Client: My target is human centrosomal protein of 57 kDa: MGHHHHHHSHMKQVSSRGGKSKKLSVTPPSSNGINEELSEVLQTLQDEFGQMSFDHQQLAKLIQESPTVELKDKLECELEALVGRMEAKANQITKVRKYQAQLEKQKLEKQ

The starting nanobody is: QVQLQESGGGLVQPGGSLRLSCAASGTTSEFYFMGWYRQAPGKERELVASIFNGGATNYAESVEGRFTISRDNVKNTLYLQMNSLKPEDTAMYYCRDFQSLSWGQGTQVTVSS

Modelled complex:
Amino acid sequence: MGHHHHHHSHMKQVSSRGGKSKKLSVTPPSSNGINEELSEVLQTLQDEFGQMSFDHQQLAKLIQESPTVELKDKLECELEALVGRMEAKANQITKVRKYQAQLEKQKLEKQ
Amino acid sequence: QVQLQESGGGLVQPGGSLRLSCAASGTTSEFYFMGWYRQAPGKERELVASIFNGGATNYAESVEGRFTISRDNVKNTLYLQMNSLKPEDTAMYYCRDFQSLSWGQGTQVTVSS
């Protein structure tokens, strides 16, 4: 399920890879075309989660180094909010991966 | 007062597999958000994979497609299945509970021919 995708770190930021902007977005895509688009969305979501993971680590350091209980409590509220946003992003990633897996399974069953 | 105990590390050849385990215990009742970090000699600890209680997961790009994080909520145990291992995966692997900010003591993974 969740292996993916483009562990080839920087090849994926090539925006020209089949990513014609919105010229034909009205046409219903084939299952192959949809899977490629989902892979691009997945990469974007993973990059955003990666930034959130870095922010989480930085907040954790600030909490550990806080000189007062008042500042620590404020930063812990910020950390809790960040964790909520990270979970929401991870849920989006999980949904995209499940849909990709279902499309791949349906493709194999049609063969 | 969260205690985390990692196990399952060892020496393996490139292309091999290992499964890490982390038993979690303590006074917290949920272990809502957990993950695996790793630290190679001379480097900072880096997040490898994380998982929320509801099952949502995330992976570092360098391990995507090769590693799988999972959890057993009955045993309060976190797992990391590591496949297609490479020499750059050599590191001490740490389990973390992100709510309590607790760490385990680590388990060594060495990938060498």

How does it sit?

Consultant: It lies against a helical surface. Binder F52 in CDR2 covers target F49, V83, M86, E87 and A90, flanked by binder Y32, F33, A56 and N58. In CDR3, F98 meets target H56 and L101 meets target A60, while framework E64 forms a salt bridge with target R97. Numbering is sequential along each chain, not an antibody scheme. All structures and binding outcomes here are computational estimates, and none has been measured.

Client: What does binder mutation A56Y do?

Consultant: The modelled interface deteriorates. Binder A56 rests against target A90, and with tyrosine the nanobody cannot be placed reliably, perhaps because the ring needs more room. The starting design remains the template, the best design so far, on which each mutant is built.

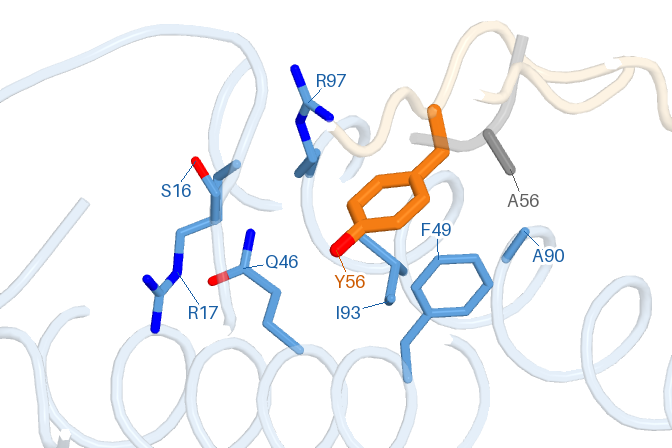
A56Y, with the old side chain gray, the new one orange, and target residues including F49, A90 and I93 blue. Throughout, dashed lines are the polar contacts of just the one model drawn; the text goes by what most predictions agree on, which may be fewer bonds.

Client: And N53R+N58H?

Consultant: This mutant scores above the template and replaces it. Binder H58 keeps asparagine's hydrogen bond to target Q46 and its packing against F49, while neither residue at binder position 53 makes a lasting contact. Histidine's ring may suit target F49 better, but neither mutation can be credited alone.

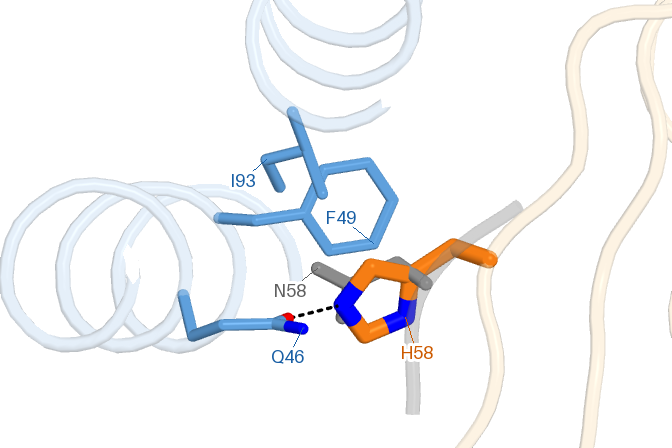
N58H beside target Q46, F49 and I93.

Client: How does L101D fare?

Consultant: Predicted affinity decreases sharply. Binder L101 lies against target A60 and I63, whereas the aspartate mutant has no dependable pose. Burying a charge on that nonpolar patch is probably costly.

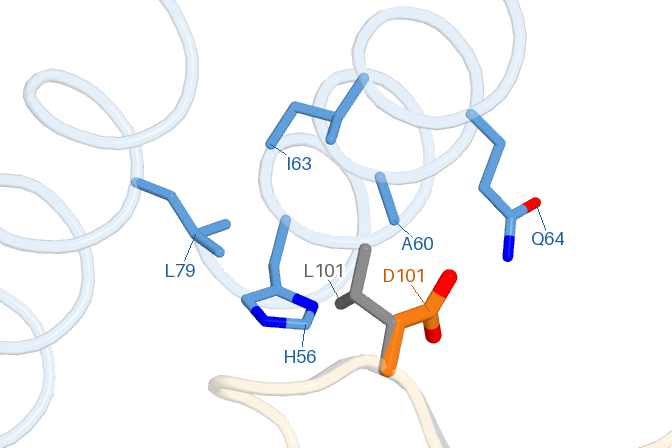
L101D overlaid on the template's pose, near target A60, I63 and L79.

Client: What about S50M?

Consultant: It scores about level with the template and is not kept. Serine only grazes target F49, while methionine packs against F49 and M86. However, binder F33 loses target M86 and binder H58 loses its hydrogen bond to target Q46, so gains and losses may cancel.

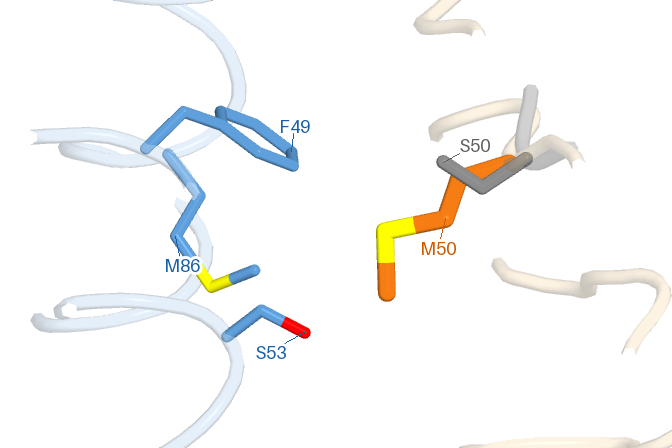
S50M with target F49, S53 and M86.

Client: What happens with A56K+L101V?

Consultant: The pair is expected to hurt. The nanobody sits differently: K56 forms salt bridges with target D73 and E76, away from alanine's place near A90, and V101 meets target F49 instead of A60 and I63. New salt bridges need not mean a better interface, though the two mutations' effects cannot be separated.

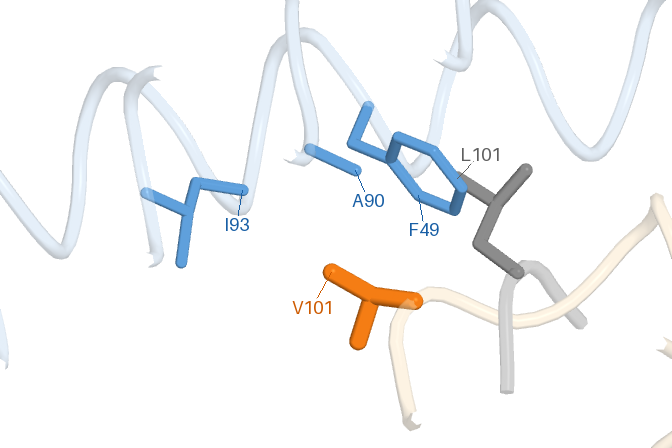
L101V near target F49, A90 and I93, with the template overlaid on the mutant's pose.

Client: And F52L?

Consultant: The modelled interface deteriorates badly. Leucine retains target M86 and E87 but loses V83. Binder F33 also loses target V83, and binder F98 loses target H56, despite some new contacts elsewhere. The broad phenyl ring seems to help seat its neighbours.

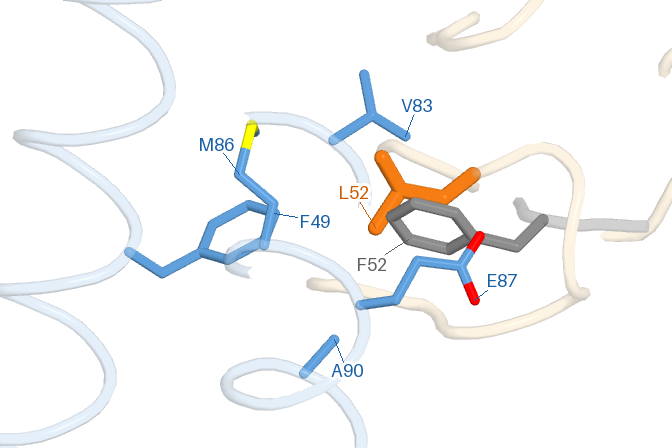
F52L among target F49, V83, M86, E87 and A90.

Client: Does R96K matter?

Consultant: Predicted affinity is essentially unchanged, so R96 stays. Arginine only brushes target A60 and lysine has no consistent partner, which suggests little is at stake in this swap.

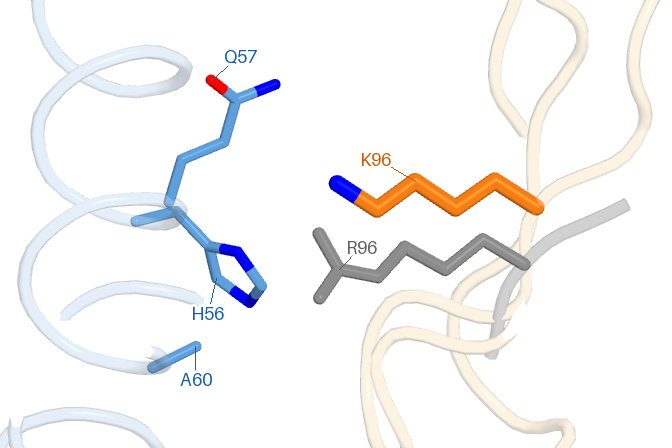
R96K near target H56, Q57 and A60.

Client: What does Q99H do?

Consultant: The modelled interface improves, and this becomes the template. Glutamine has no stable contact, but histidine reaches target L79, plausibly offering it a flat packing surface. Binder F33 also gains target H56, and binder E61 gains target Q46.

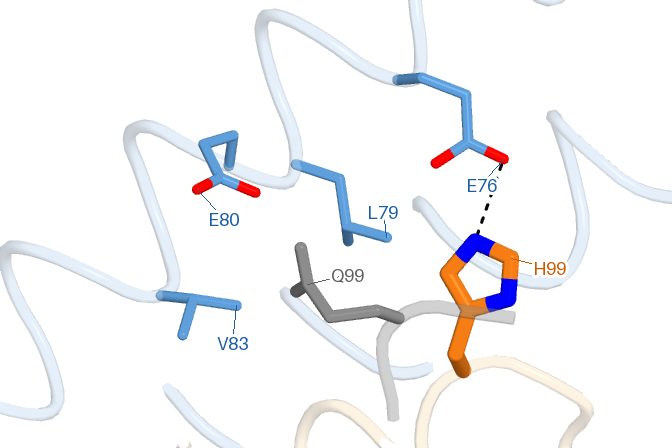
Q99H with target E76, L79, E80 and V83.

Client: How about F33E?

Consultant: Predicted affinity increases, so E33 is carried forward. Phenylalanine contacts target H56, V83 and M86; glutamate keeps only V83 and sits near the similarly charged E87. Those local contacts do not explain the gain. It may come from a shift in pose, which adds a backbone hydrogen bond between binder R45 and target Q57, a hydrogen bond from binder E61 to target Q43, and packing of binder H99 against target E80.

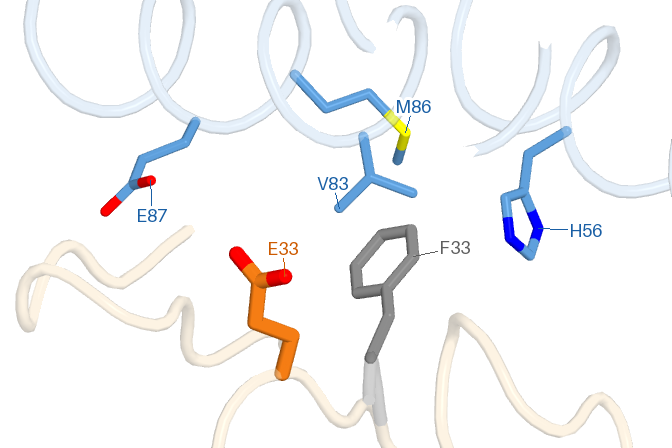
F33E beside target H56, V83, M86 and E87.

Client: And F98A?

Consultant: It scores far below the template. Binder F98 presses against target H56 and V83 and makes a backbone hydrogen bond with H56, while alanine merely skims the surface. Binder R45 and L47 also lose their contacts with target Q57 and F49, respectively. Other contacts appear, but apparently cannot replace the ring.

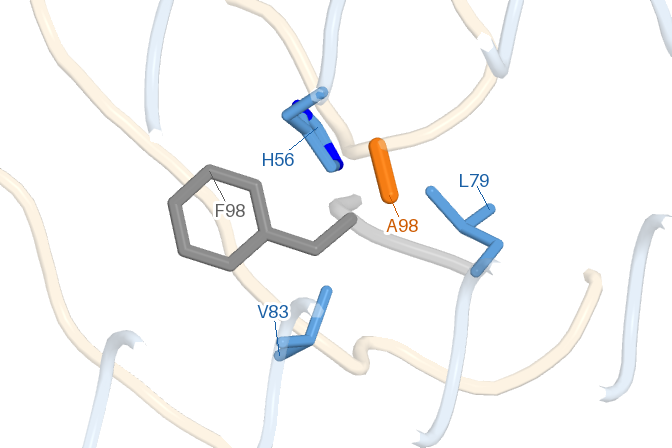
F98A with target H56, L79 and V83.

Client: What about R53K?

Consultant: The modelled interface is about as good as before, and R53 stays. Both positive side chains only glance off target E87, consistent with a peripheral position.

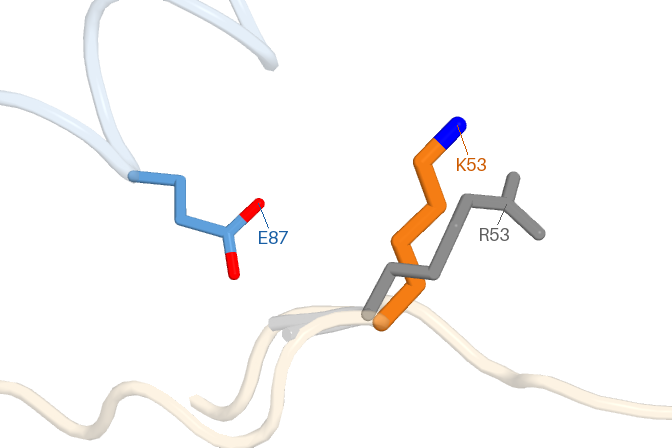
R53K beside target E87.

Client: What comes of G54Y+G55I?

Consultant: This is expected to hurt severely. Binder G54 makes a backbone hydrogen bond with target E87, which binder G55 lightly touches, and the mutant has no trustworthy placement. Bulky residues may crowd the helix or disfavor a turn that glycine permits, though either mutation could be responsible.

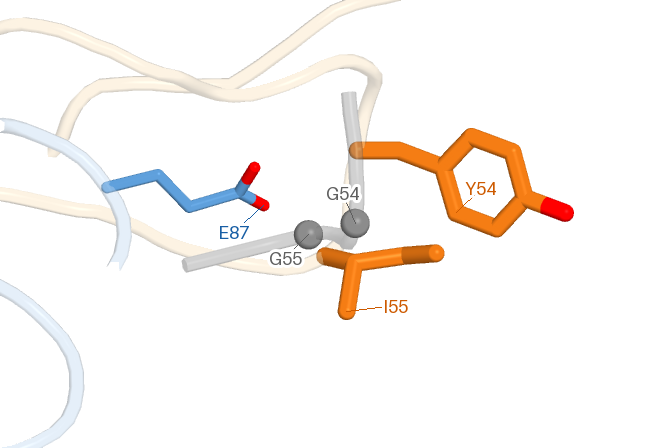
G54Y+G55I overlaid on the template's pose, beside target E87.

Client: And F52Y+L101I?

Consultant: Predicted affinity decreases steeply. In the template, F52 spans target F49, V83, M86, E87 and A90, and L101 fits against target A60, I63 and L79. The mutant's pose is uncertain. An added hydroxyl, altered branching or both may spoil these largely nonpolar fits.

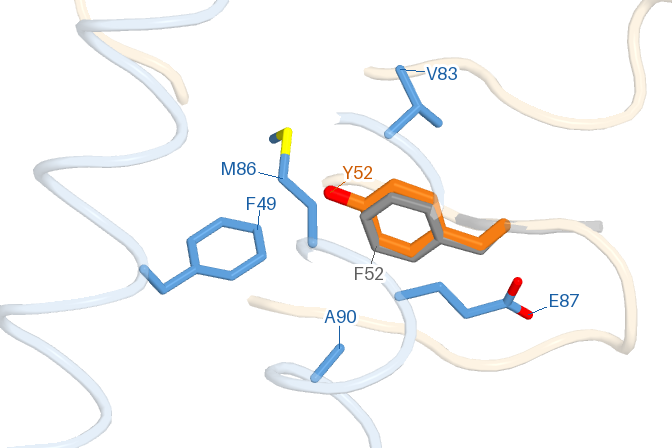
F52Y overlaid on the template's pose, among target F49, V83, M86, E87 and A90.

Client: How does S50D compare?

Consultant: It scores below the template. Aspartate, like serine, hardly reaches target F49, but binder Y37 and R45 lose target Q57, and binder E61 loses its hydrogen bond to target Q43. Since methionine is tolerated here in an earlier template, charge is a likelier problem than size.

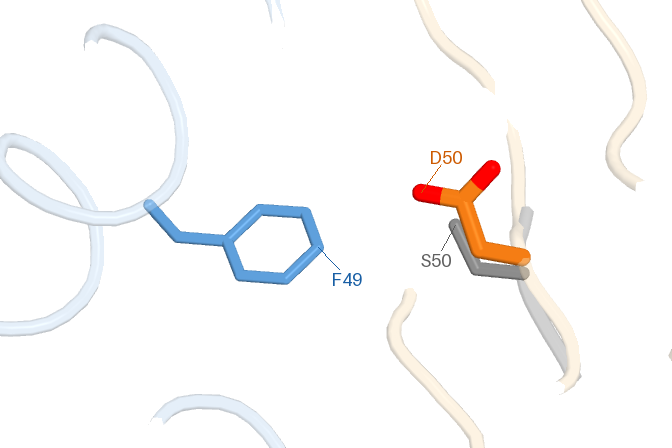
S50D next to target F49.

Client: What about H58N+H99Q?

Consultant: The modelled interface deteriorates greatly. Binder H58 hydrogen bonds to target Q46 and lies against F49; binder H99 now hydrogen bonds to target E80 and packs against E80 and V83. Restoring both starting residues leaves no reliable pose, which supports keeping the histidines without showing which matters more.

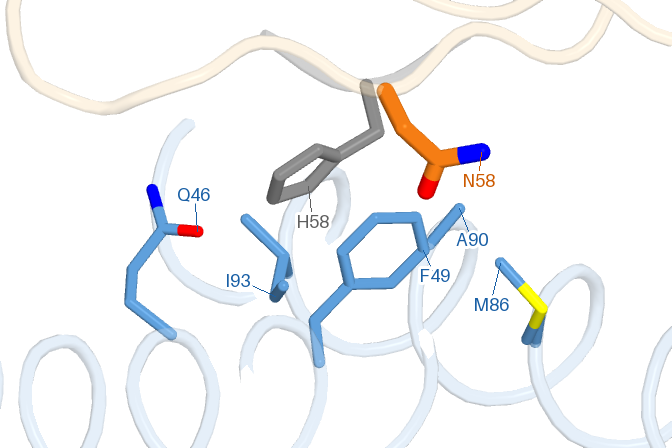
H58N overlaid on the template's pose, near target Q46, F49 and I93.

Client: What does F98Y do?

Consultant: Predicted affinity holds roughly steady, and F98 stays. Tyrosine preserves the packing against target H56 and V83 and the backbone hydrogen bond, so either ring seems to serve. Framework contacts with target Q57 and Q43 disappear, as with S50D, so their loss alone probably does not explain that mutant's decline.

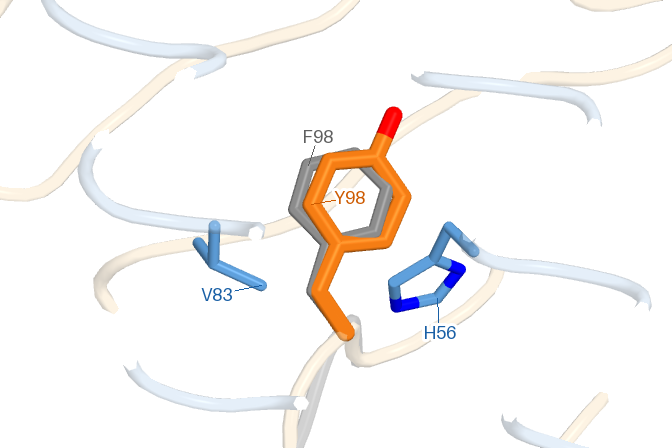
F98Y with target H56 and V83.

Client: And F52V?

Consultant: This mutant scores far below the template. Phenylalanine's spread from target F49 to the patch around M86 gives way to an unresolved pose. Valine, like leucine, probably offers too little surface to bridge those helices.

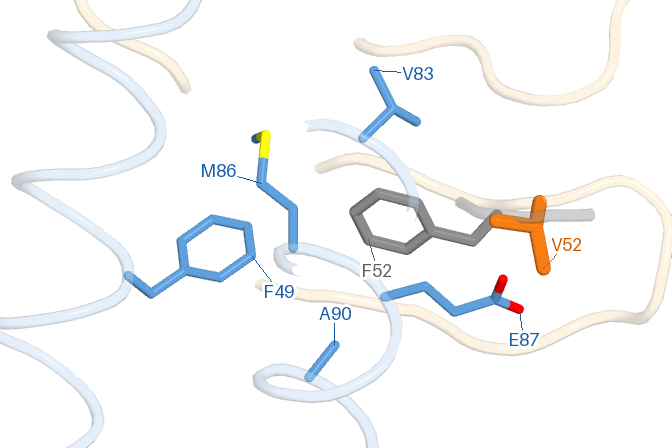
F52V overlaid on the template's pose, among target F49, V83, M86, E87 and A90.

Client: Which design comes out best overall?

Consultant: The one carrying F33E+N53R+N58H+Q99H, which scores far above the start and has a confidently predicted interface.

Its sequence is: QVQLQESGGGLVQPGGSLRLSCAASGTTSEFYEMGWYRQAPGKERELVASIFRGGATHYAESVEGRFTISRDNVKNTLYLQMNSLKPEDTAMYYCRDFHSLSWGQGTQVTVSS

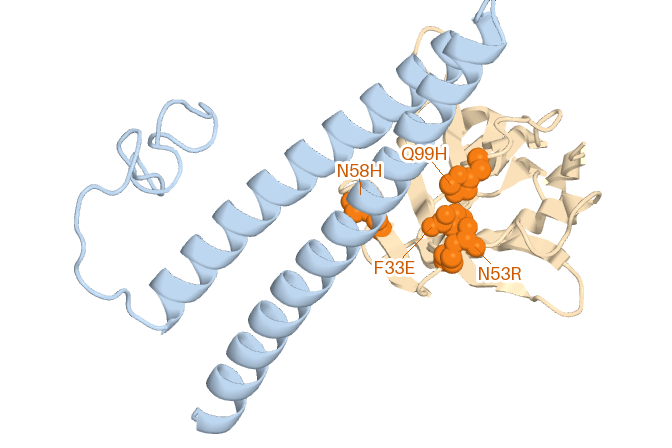
The whole complex, with the target pale blue, the binder pale orange, and the side chains of F33E+N53R+N58H+Q99H as orange spheres.

Client: So what does this target want from a binder?

Consultant: The predictions favor a nonpolar core: phenylalanine at binder position 52 across target F49, V83 and M86, an aromatic ring at binder 98 against target H56 and V83, and leucine at binder 101 against target A60, I63 and L79.

Around that core, they favor binder H99 by target E80, binder H58 by target Q46 and F49 (introduced together with R53), and binder E33, whose benefit may be indirect. The framework adds polar contacts with target Q43, Q57 and R97.

They disfavor shrinking binder F52 or F98, placing aspartate at 50 or 101, putting tyrosine at 56, and replacing the glycine pair at 54 and 55 with bulky residues. Even the conservative pair F52Y+L101I is expected to hurt badly, so shape appears to matter as well as hydrophobicity.